The starting design was an 81-residue minibinder, built from two helices and modelled against an OsmC family protein from Actinomycetota. All structures and binding changes described here are a computer model's predictions, not laboratory observations.

Target sequence: MAPRIGRASWRGALREGSGTVTVGERAWTSPYSFGSRFADGPGTNPEELLATAHAGCFTMALTHVLEAAGVTPQEVSTSAHVALRMVSGTPTIARIDLSTAVVAEGLDGARLQELADTAKEGCAVSRALAGVAEITVTARLAAAVDPVGSEV

Starting design: SEEERRRRMRRLEAESEALAAEINRLWAYIEGMMDEIERNGGNMSPAEKKRLEDLMNENFEMKDELAIRRDAIEEERRRHQ

The predicted pose of the binder on its target:
């Protein structure tokens, strides 16, 4: 029974050095640095990786909650914004705001928001992040993206 | 109409670019404050450090609000491209 694996390496000083992060056996690797985390440098950063994991987990959780409620979505798309703050000299993840757009029939916005709140509370990553002071979700119904070419 | 759609997409693109530029300026300002703490933190009073932290967090909040708005615009653009 093998756990899922993430790796990181770093060379040099914090501000002048750089490193890589690697996601699991799929060998997805990205550079990261002081600049990618705290400025506009290239690469990823821990906050983006956390945001990605949360958005992915939430999307699956919401799909499950929708299906349990009798709604089969055409599409569920989620973003997560992870807010970094300085707290007593330490960079701290203080807030995560989830935003989700759902293409589905038989569902109104109020009902969707209720199901999204349920999914947020049940999402494994939300539960793992219990130490984050505030996690929110905003859900909306969206129109399907039109396919390439004219289709009537 | 197709002309209305094209005009809307151009407006969204311009707004997204303006937000990206402002987000980058806020990051540069935050980076400058982090540099100040690193260079001079040992010579700063607790009150001075706290004031700089509060200012950084105000800029983090502003950047976050702009980023959320920009992400919404980019999602709309993807739906209509």
């Amino acid at each position: 029974m093998a756990p899922r694996i993430g790796r990181a390496s770093w060379r040099g000083a914090l501000r002048e050095g750089s490193g890589t992060v690697t996601v699991g056996e799929r060998a997805w690797t990205s550079p990261y640095s002081f600049g990618s985390r705290f400025a506009d440098g290239p690469g990823t950063n821990p906050e983006e990786l956390l945001a990605t994991a949360h958005a992915g987990c939430f999307t699956m959780a919401l799909t499950h909650v929708l299906e349990a409620a009798g709604v089969t979505p055409q599409e569920v798309s989620t973003s997560a914004h992870v807010a970094l703050r300085m707290v007593s000299g330490t960079p701290t993840i203080a807030r995560i705001d989830l935003s989700t757009a759902v293409v589905a029939e038989g569902l109104d916005g109020a009902r969707l928001q209720e199901l999204a709140d349920t999914a947020k509370e049940g999402c494994a990553v939300s539960r793992a992040l219990a130490g984050v002071a505030e996690i929110t979700v905003t859900a909306r119904l969206a129109a399907a993206v039109d396919p390439v070419g004219s289709e009537v | 109409s197709e002309e209305e759609r094209r005009r809307r997409m151009r407006r969204l693109e311009a707004e997204s670019e303006a937000l990206a530029a402002e987000i980058n300026r806020l990051w540069a300002y935050i980076e400058g404050m982090m540099d100040e703490i690193e260079r001079n933190g040992g010579n700063m009073s607790p009150a001075e450090k706290k004031r700089l932290e509060d200012l950084m967090n105000e800029n983090f909040e502003m950047k976050d609000e702009l980023a959320i708005r920009r992400d919404a615009i980019e999602e709309e653009r993807r739906r209509h491209q």

The binder's first helix lay against target Arg15 and the stretch from Phe38 to Asp40. Its second helix ran along the target strand bearing His81, Arg85 and Met86, and also reached Arg140. Each round made several swaps in the parent, the best design up to that point, and was judged against it.

Round 1 tried E53T/F60G/A67F/R79L, and predicted affinity was far lower. Binder Glu53 had rested on target Met86 and hydrogen bonded to the backbone of Ser88 and Gly89, while binder Phe60 had covered target Arg85. Shortening both may have undermined the second helix's grip, but the variant had no reliable pose to inspect.

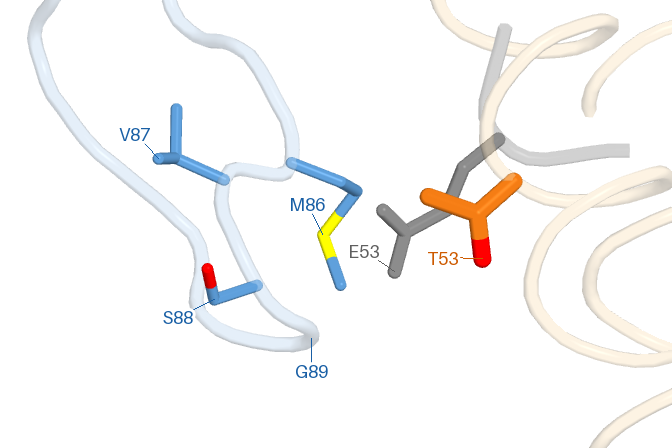
E53T near target Met86 to Gly89, with the old side chain gray, the new one orange and target residues blue. Here and below, any dashes link polar atoms that lie close in one sampled model; some don't hold up in repeat predictions, and the text doesn't count them.

In round 2, W27F/F60L ranked about level with the parent and was set aside. Binder Phe27 kept the tryptophan's contacts with target Phe38 and Ala39 and added Phe34, while binder Leu60 still lay on target Arg85. The pose shifted, and small gains elsewhere came with the loss of binder Glu38's salt bridge to target Arg15.

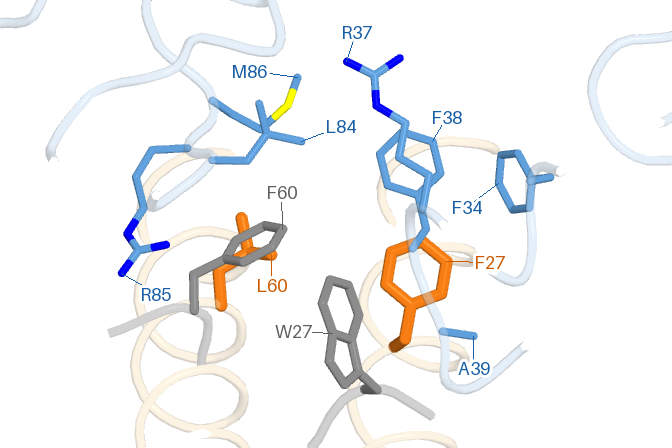
W27F/F60L among target Phe34, Phe38, Ala39 and Arg85.

E53F/E61L, in round 3, was strongly disfavored by the calculation, which found no convincing placement. Binder Glu61 had only grazed target Arg85, so the likelier cause was position 53, where a phenyl ring could not reproduce glutamate's hydrogen bonds.

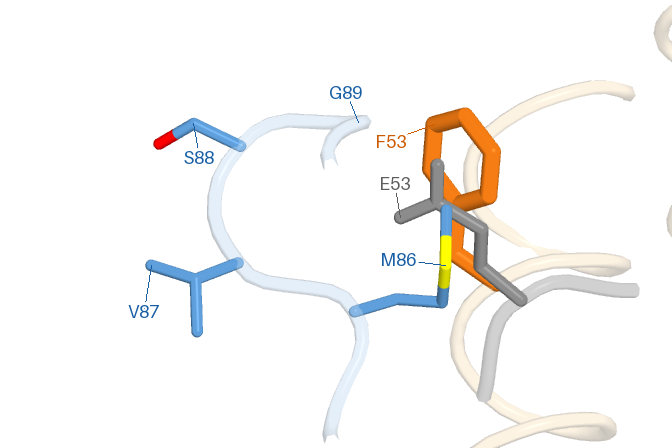
E53F beside target Met86 to Gly89.

Round 4 brought N24S/W27F/E31D/R79K and left predicted affinity essentially unchanged. Binder Asp31 formed a salt bridge with target Arg15, and Phe27 preserved the packing on target Phe38 and Ala39. The shorter Ser24, however, nearly lost touch with target Asp40, and Lys79 made no lasting contact. The starting design remained the parent.

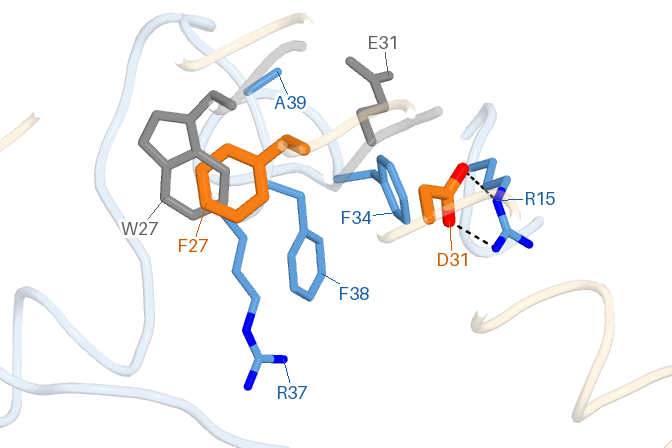
W27F/E31D with target Arg15, Phe34, Phe38 and Ala39.

With D64L/I68Y in round 5, predicted affinity was higher. Binder Tyr68 packed on target His81, as isoleucine had, and added a hydrogen bond to target Asp97, plausibly because it offers both a flat ring and a hydroxyl. Binder Leu64 traded a salt bridge with target Arg85 for packing on His81. The pose also shifted, bringing more of the first helix onto target Ala39 and Asp40. Both swaps were carried forward.

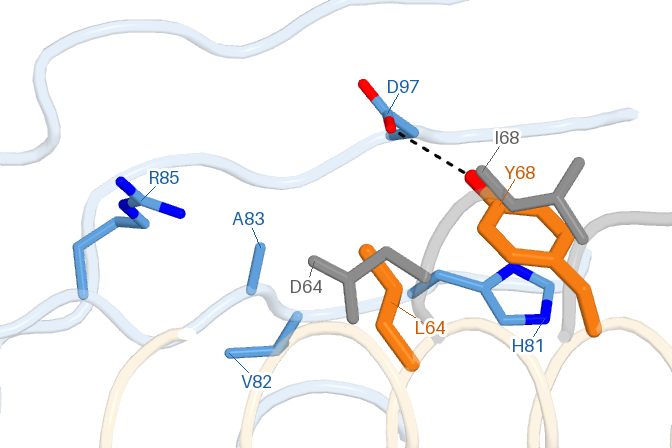
D64L/I68Y near target His81, Ala83, Arg85 and Asp97.

Round 6, E31Q/L64I/R70E/Q81M, ranked far worse and yielded no trustworthy pose. Binder Arg70 had been paired with target Asp40, so glutamate there would set like charges together. Isoleucine at 64 also suits a helix less well than leucine, though neither effect was isolated.

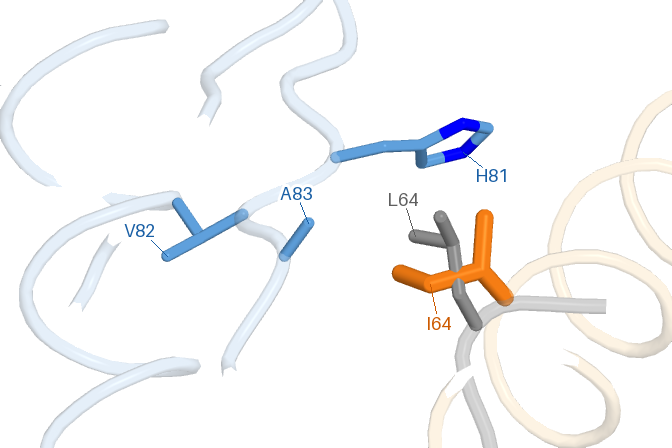
L64I beside target His81, Val82 and Ala83.

The E31Q/F60L variant of round 7 was predicted to bind more tightly and became the parent. Binder Gln31 gave up a salt bridge to target Arg15 but retained a backbone hydrogen bond with it. Binder Leu60 stayed on target Phe38, Leu84 and Arg85 while releasing Met86 and Pro91. Nearby, binder Glu53 gained hydrogen bonds to the backbone of target Val87 and Ser88. The smaller leucine may have let the helix settle, although these mixed changes do not clearly explain the gain.

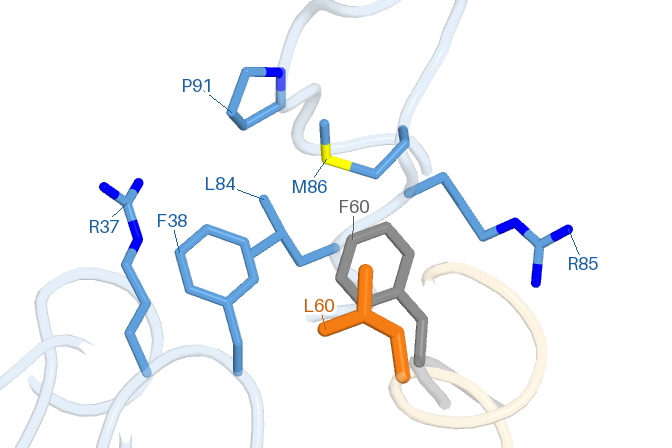
F60L among target Phe38, Leu84, Arg85, Met86 and Pro91.

For Q31N/E53A/D71L/E75Q in round 8, predicted affinity was much lower, and the pose was uncertain. The swaps removed binder Glu53's hydrogen bonds to the target backbone, Asp71's hydrogen bond to target Ser79, and the charge with which binder Glu75 met target Arg140. Several polar anchors had thus gone at once.

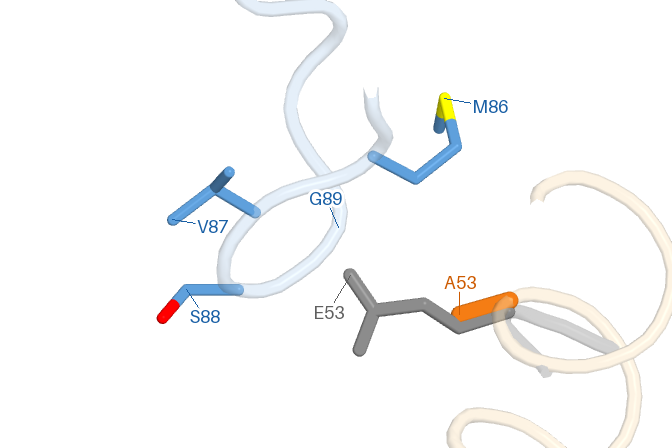
E53A next to target Met86 to Gly89.

Round 9 tested R70N/D71L, which the calculation heavily disfavored. Binder Asn70, short and neutral, lost the salt bridge to target Asp40. Binder Leu71 could not hydrogen bond to target Ser79 and only brushed it and His81, suggesting that hydrophobic bulk was a poor substitute on this polar surface.

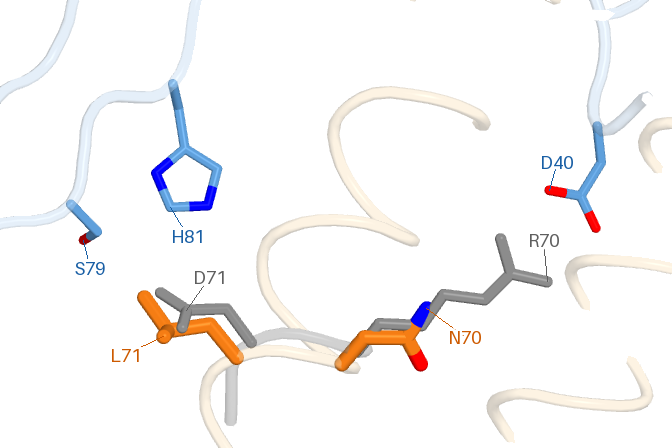
R70N/D71L facing target Asp40, Ser79 and His81.

M56F/E75V made little difference to the ranking in round 10 and was not kept. Binder Phe56 added target Phe34 to methionine's contacts with Phe38 and Met86, while binder Val75 lost the salt bridge to target Arg140. The effects may have cancelled, or both may have been small.

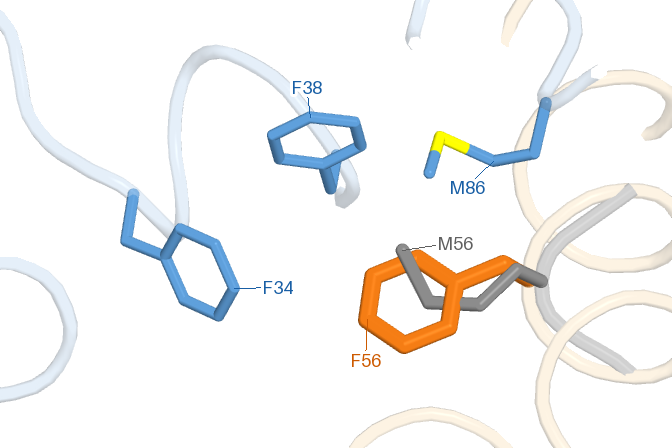
M56F among target Phe34, Phe38 and Met86.

In round 11, N24K/M34R/E53R/L64T was predicted to bind far more weakly. Binder Arg53 still lay on target Met86 but made none of the backbone hydrogen bonds, probably because arginine donates hydrogen bonds where glutamate accepts them. Binder Arg34 lost target Phe34 and brought a positive charge against Arg15. Thr64 scarcely reached target Ala83, and Lys24 found no steady partner.

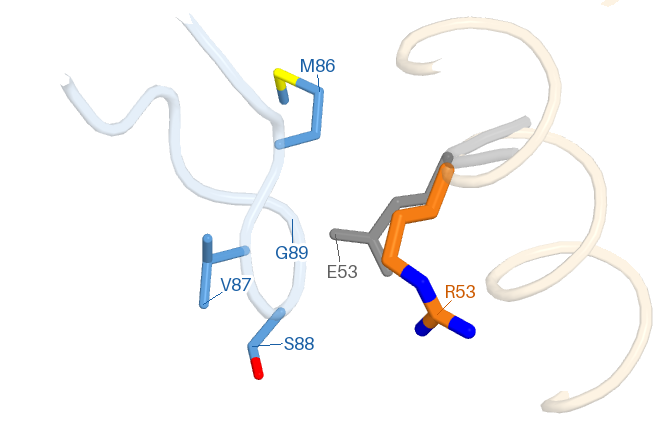
E53R alongside target Met86 to Gly89.

Round 12 introduced Y68D/R70L, which ranked far below the parent and could not be placed with confidence. Aspartate at binder position 68 removed the ring from target His81 and would likely repel target Asp97. Leucine at 70 had no charge to offer target Asp40.

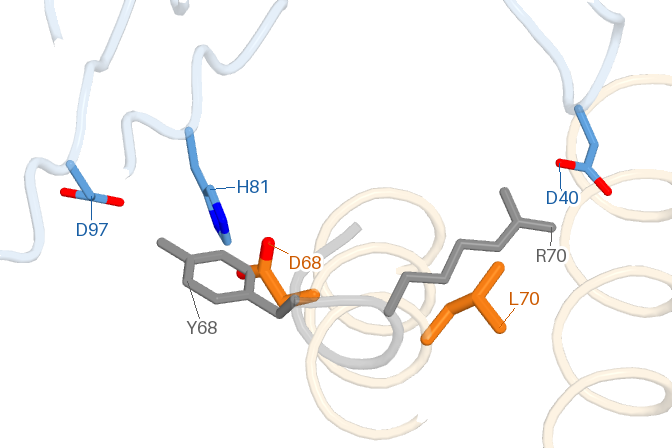
Y68D/R70L near target Asp40, His81 and Asp97.

S1G/S16A/W27F/L64D, in round 13, was favored by the calculation and became the parent. Binder Phe27 added target Gly35 to its contacts with Phe34, Phe38 and Ala39, and binder Ala20 and Asn24 engaged target Asp40 again. Binder Asp64 restored the salt bridge to target Arg85 while still touching Ala83. Gly1 and Ala16 lay off the interface. W27F had appeared in two neutral rounds, so the salt bridge may have mattered, but no swap can take sole credit.

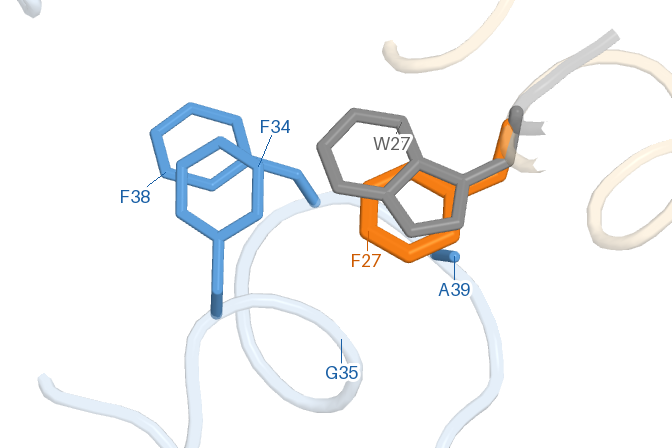
W27F against target Phe34, Gly35, Phe38 and Ala39.

Predicted affinity was far lower with Q31I/Q81L in round 14. Binder Ile31 packed on target Phe34 and Phe38 but lost glutamine's hydrogen bonding with Arg15. The pose shifted, costing first-helix contacts with target Phe34, Ala39 and Asp40. Binder position 81 had no steady contact before or after, which pointed toward position 31.

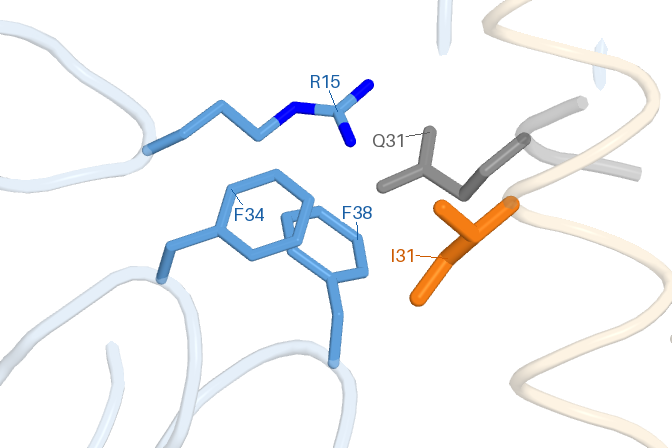
Q31I near target Arg15, Phe34 and Phe38, with the old binder laid onto the new pose.

Round 15 made R5Y/R70K, with no appreciable change in predicted affinity, and the parent stayed. Binder position 5 lost only a glancing contact with target Glu151. Binder Lys70 preserved the salt bridge to target Asp40, suggesting that a long, positively charged side chain was what counted there.

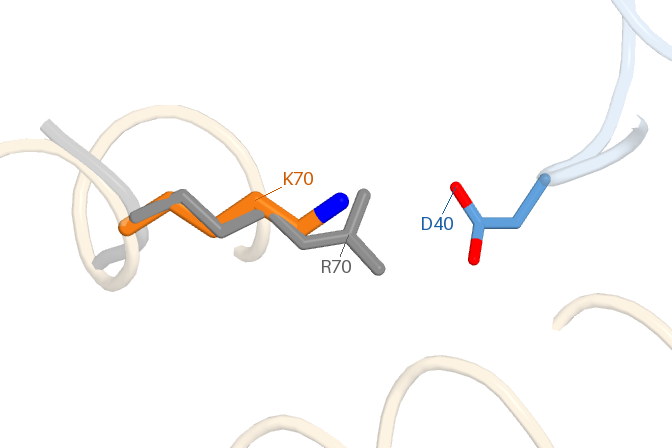
R70K with target Asp40.

N24F/Q31S/N57I/Y68L ranked much worse in round 16, with no dependable pose. Every replaced binder residue had been hydrogen bonded to the target: Asn24 to the backbone of Asp40, Gln31 to Arg15, Asn57 to the backbone of Met86, and Tyr68 to Asp97. Three of the new side chains were nonpolar, and serine was probably too short.

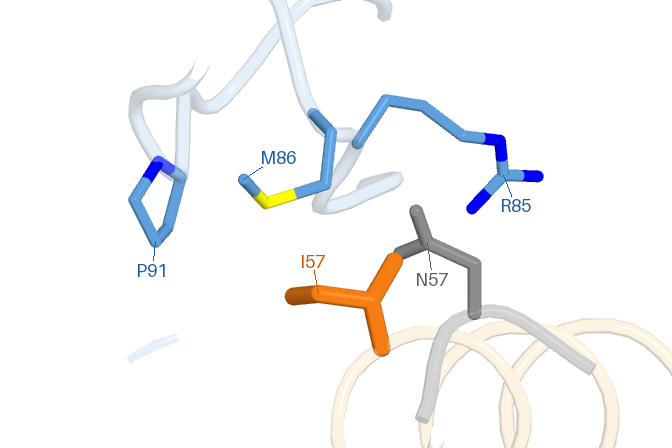
N57I beside target Arg85, Met86 and Pro91.

In round 17, R5K/E38H/K63S/D71I was predicted to bind more weakly. Binder His38 lost the salt bridge to target Arg15, and Ile71 left target Ser79 and His81. Binder Lys63 had packed on target Arg37 and hydrogen bonded to the backbone of Ser36 and Ala39, contacts that serine apparently could not reach. Lys5 lay clear of the target.

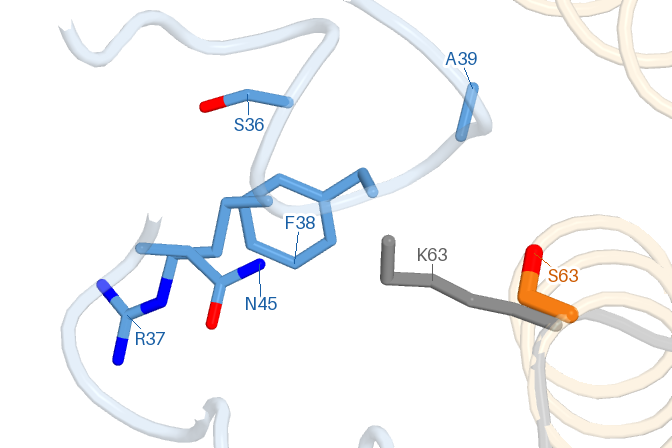
K63S near target Ser36 to Ala39 and Asn45.

The best design was therefore that of round 13, which ranked far better than the start and had a confidently predicted interface. It carried S1G/S16A/W27F/E31Q/F60L/I68Y, with position 64 back at its original aspartate.

Final design: GEEERRRRMRRLEAEAEALAAEINRLFAYIQGMMDEIERNGGNMSPAEKKRLEDLMNENLEMKDELAYRRDAIEEERRRHQ

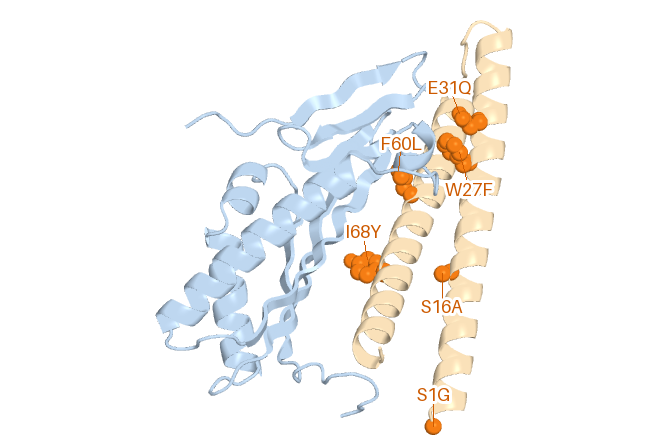
The final complex, with the target pale blue, the binder pale orange and side chains that differ from the start as orange spheres.

Taken together, the predictions favored a hydrophobic center held in place by polar contacts, although swaps were always tested in groups. Around target Phe38, the binder did well with an aromatic ring at 27, methionine or phenylalanine at 56, and leucine at 60. Tyrosine at 68 suited target His81 and Asp97. The favored polar pairings, binder residue first, were Glu53 with the Ser88 and Gly89 backbone, Asn57 with the Met86 backbone, Gln31 and Glu38 with Arg15, Lys63 with the Ser36 and Ala39 backbone, Asp64 with Arg85, arginine or lysine at 70 with Asp40, and Asp71 with Ser79. Binder position 64 also accepted leucine, and the salt bridge from 75 appeared dispensable. The calculation argued against replacing Glu53 or Asp71, removing the positive charge at 70, or exchanging hydrogen-bonding side chains for purely hydrophobic ones.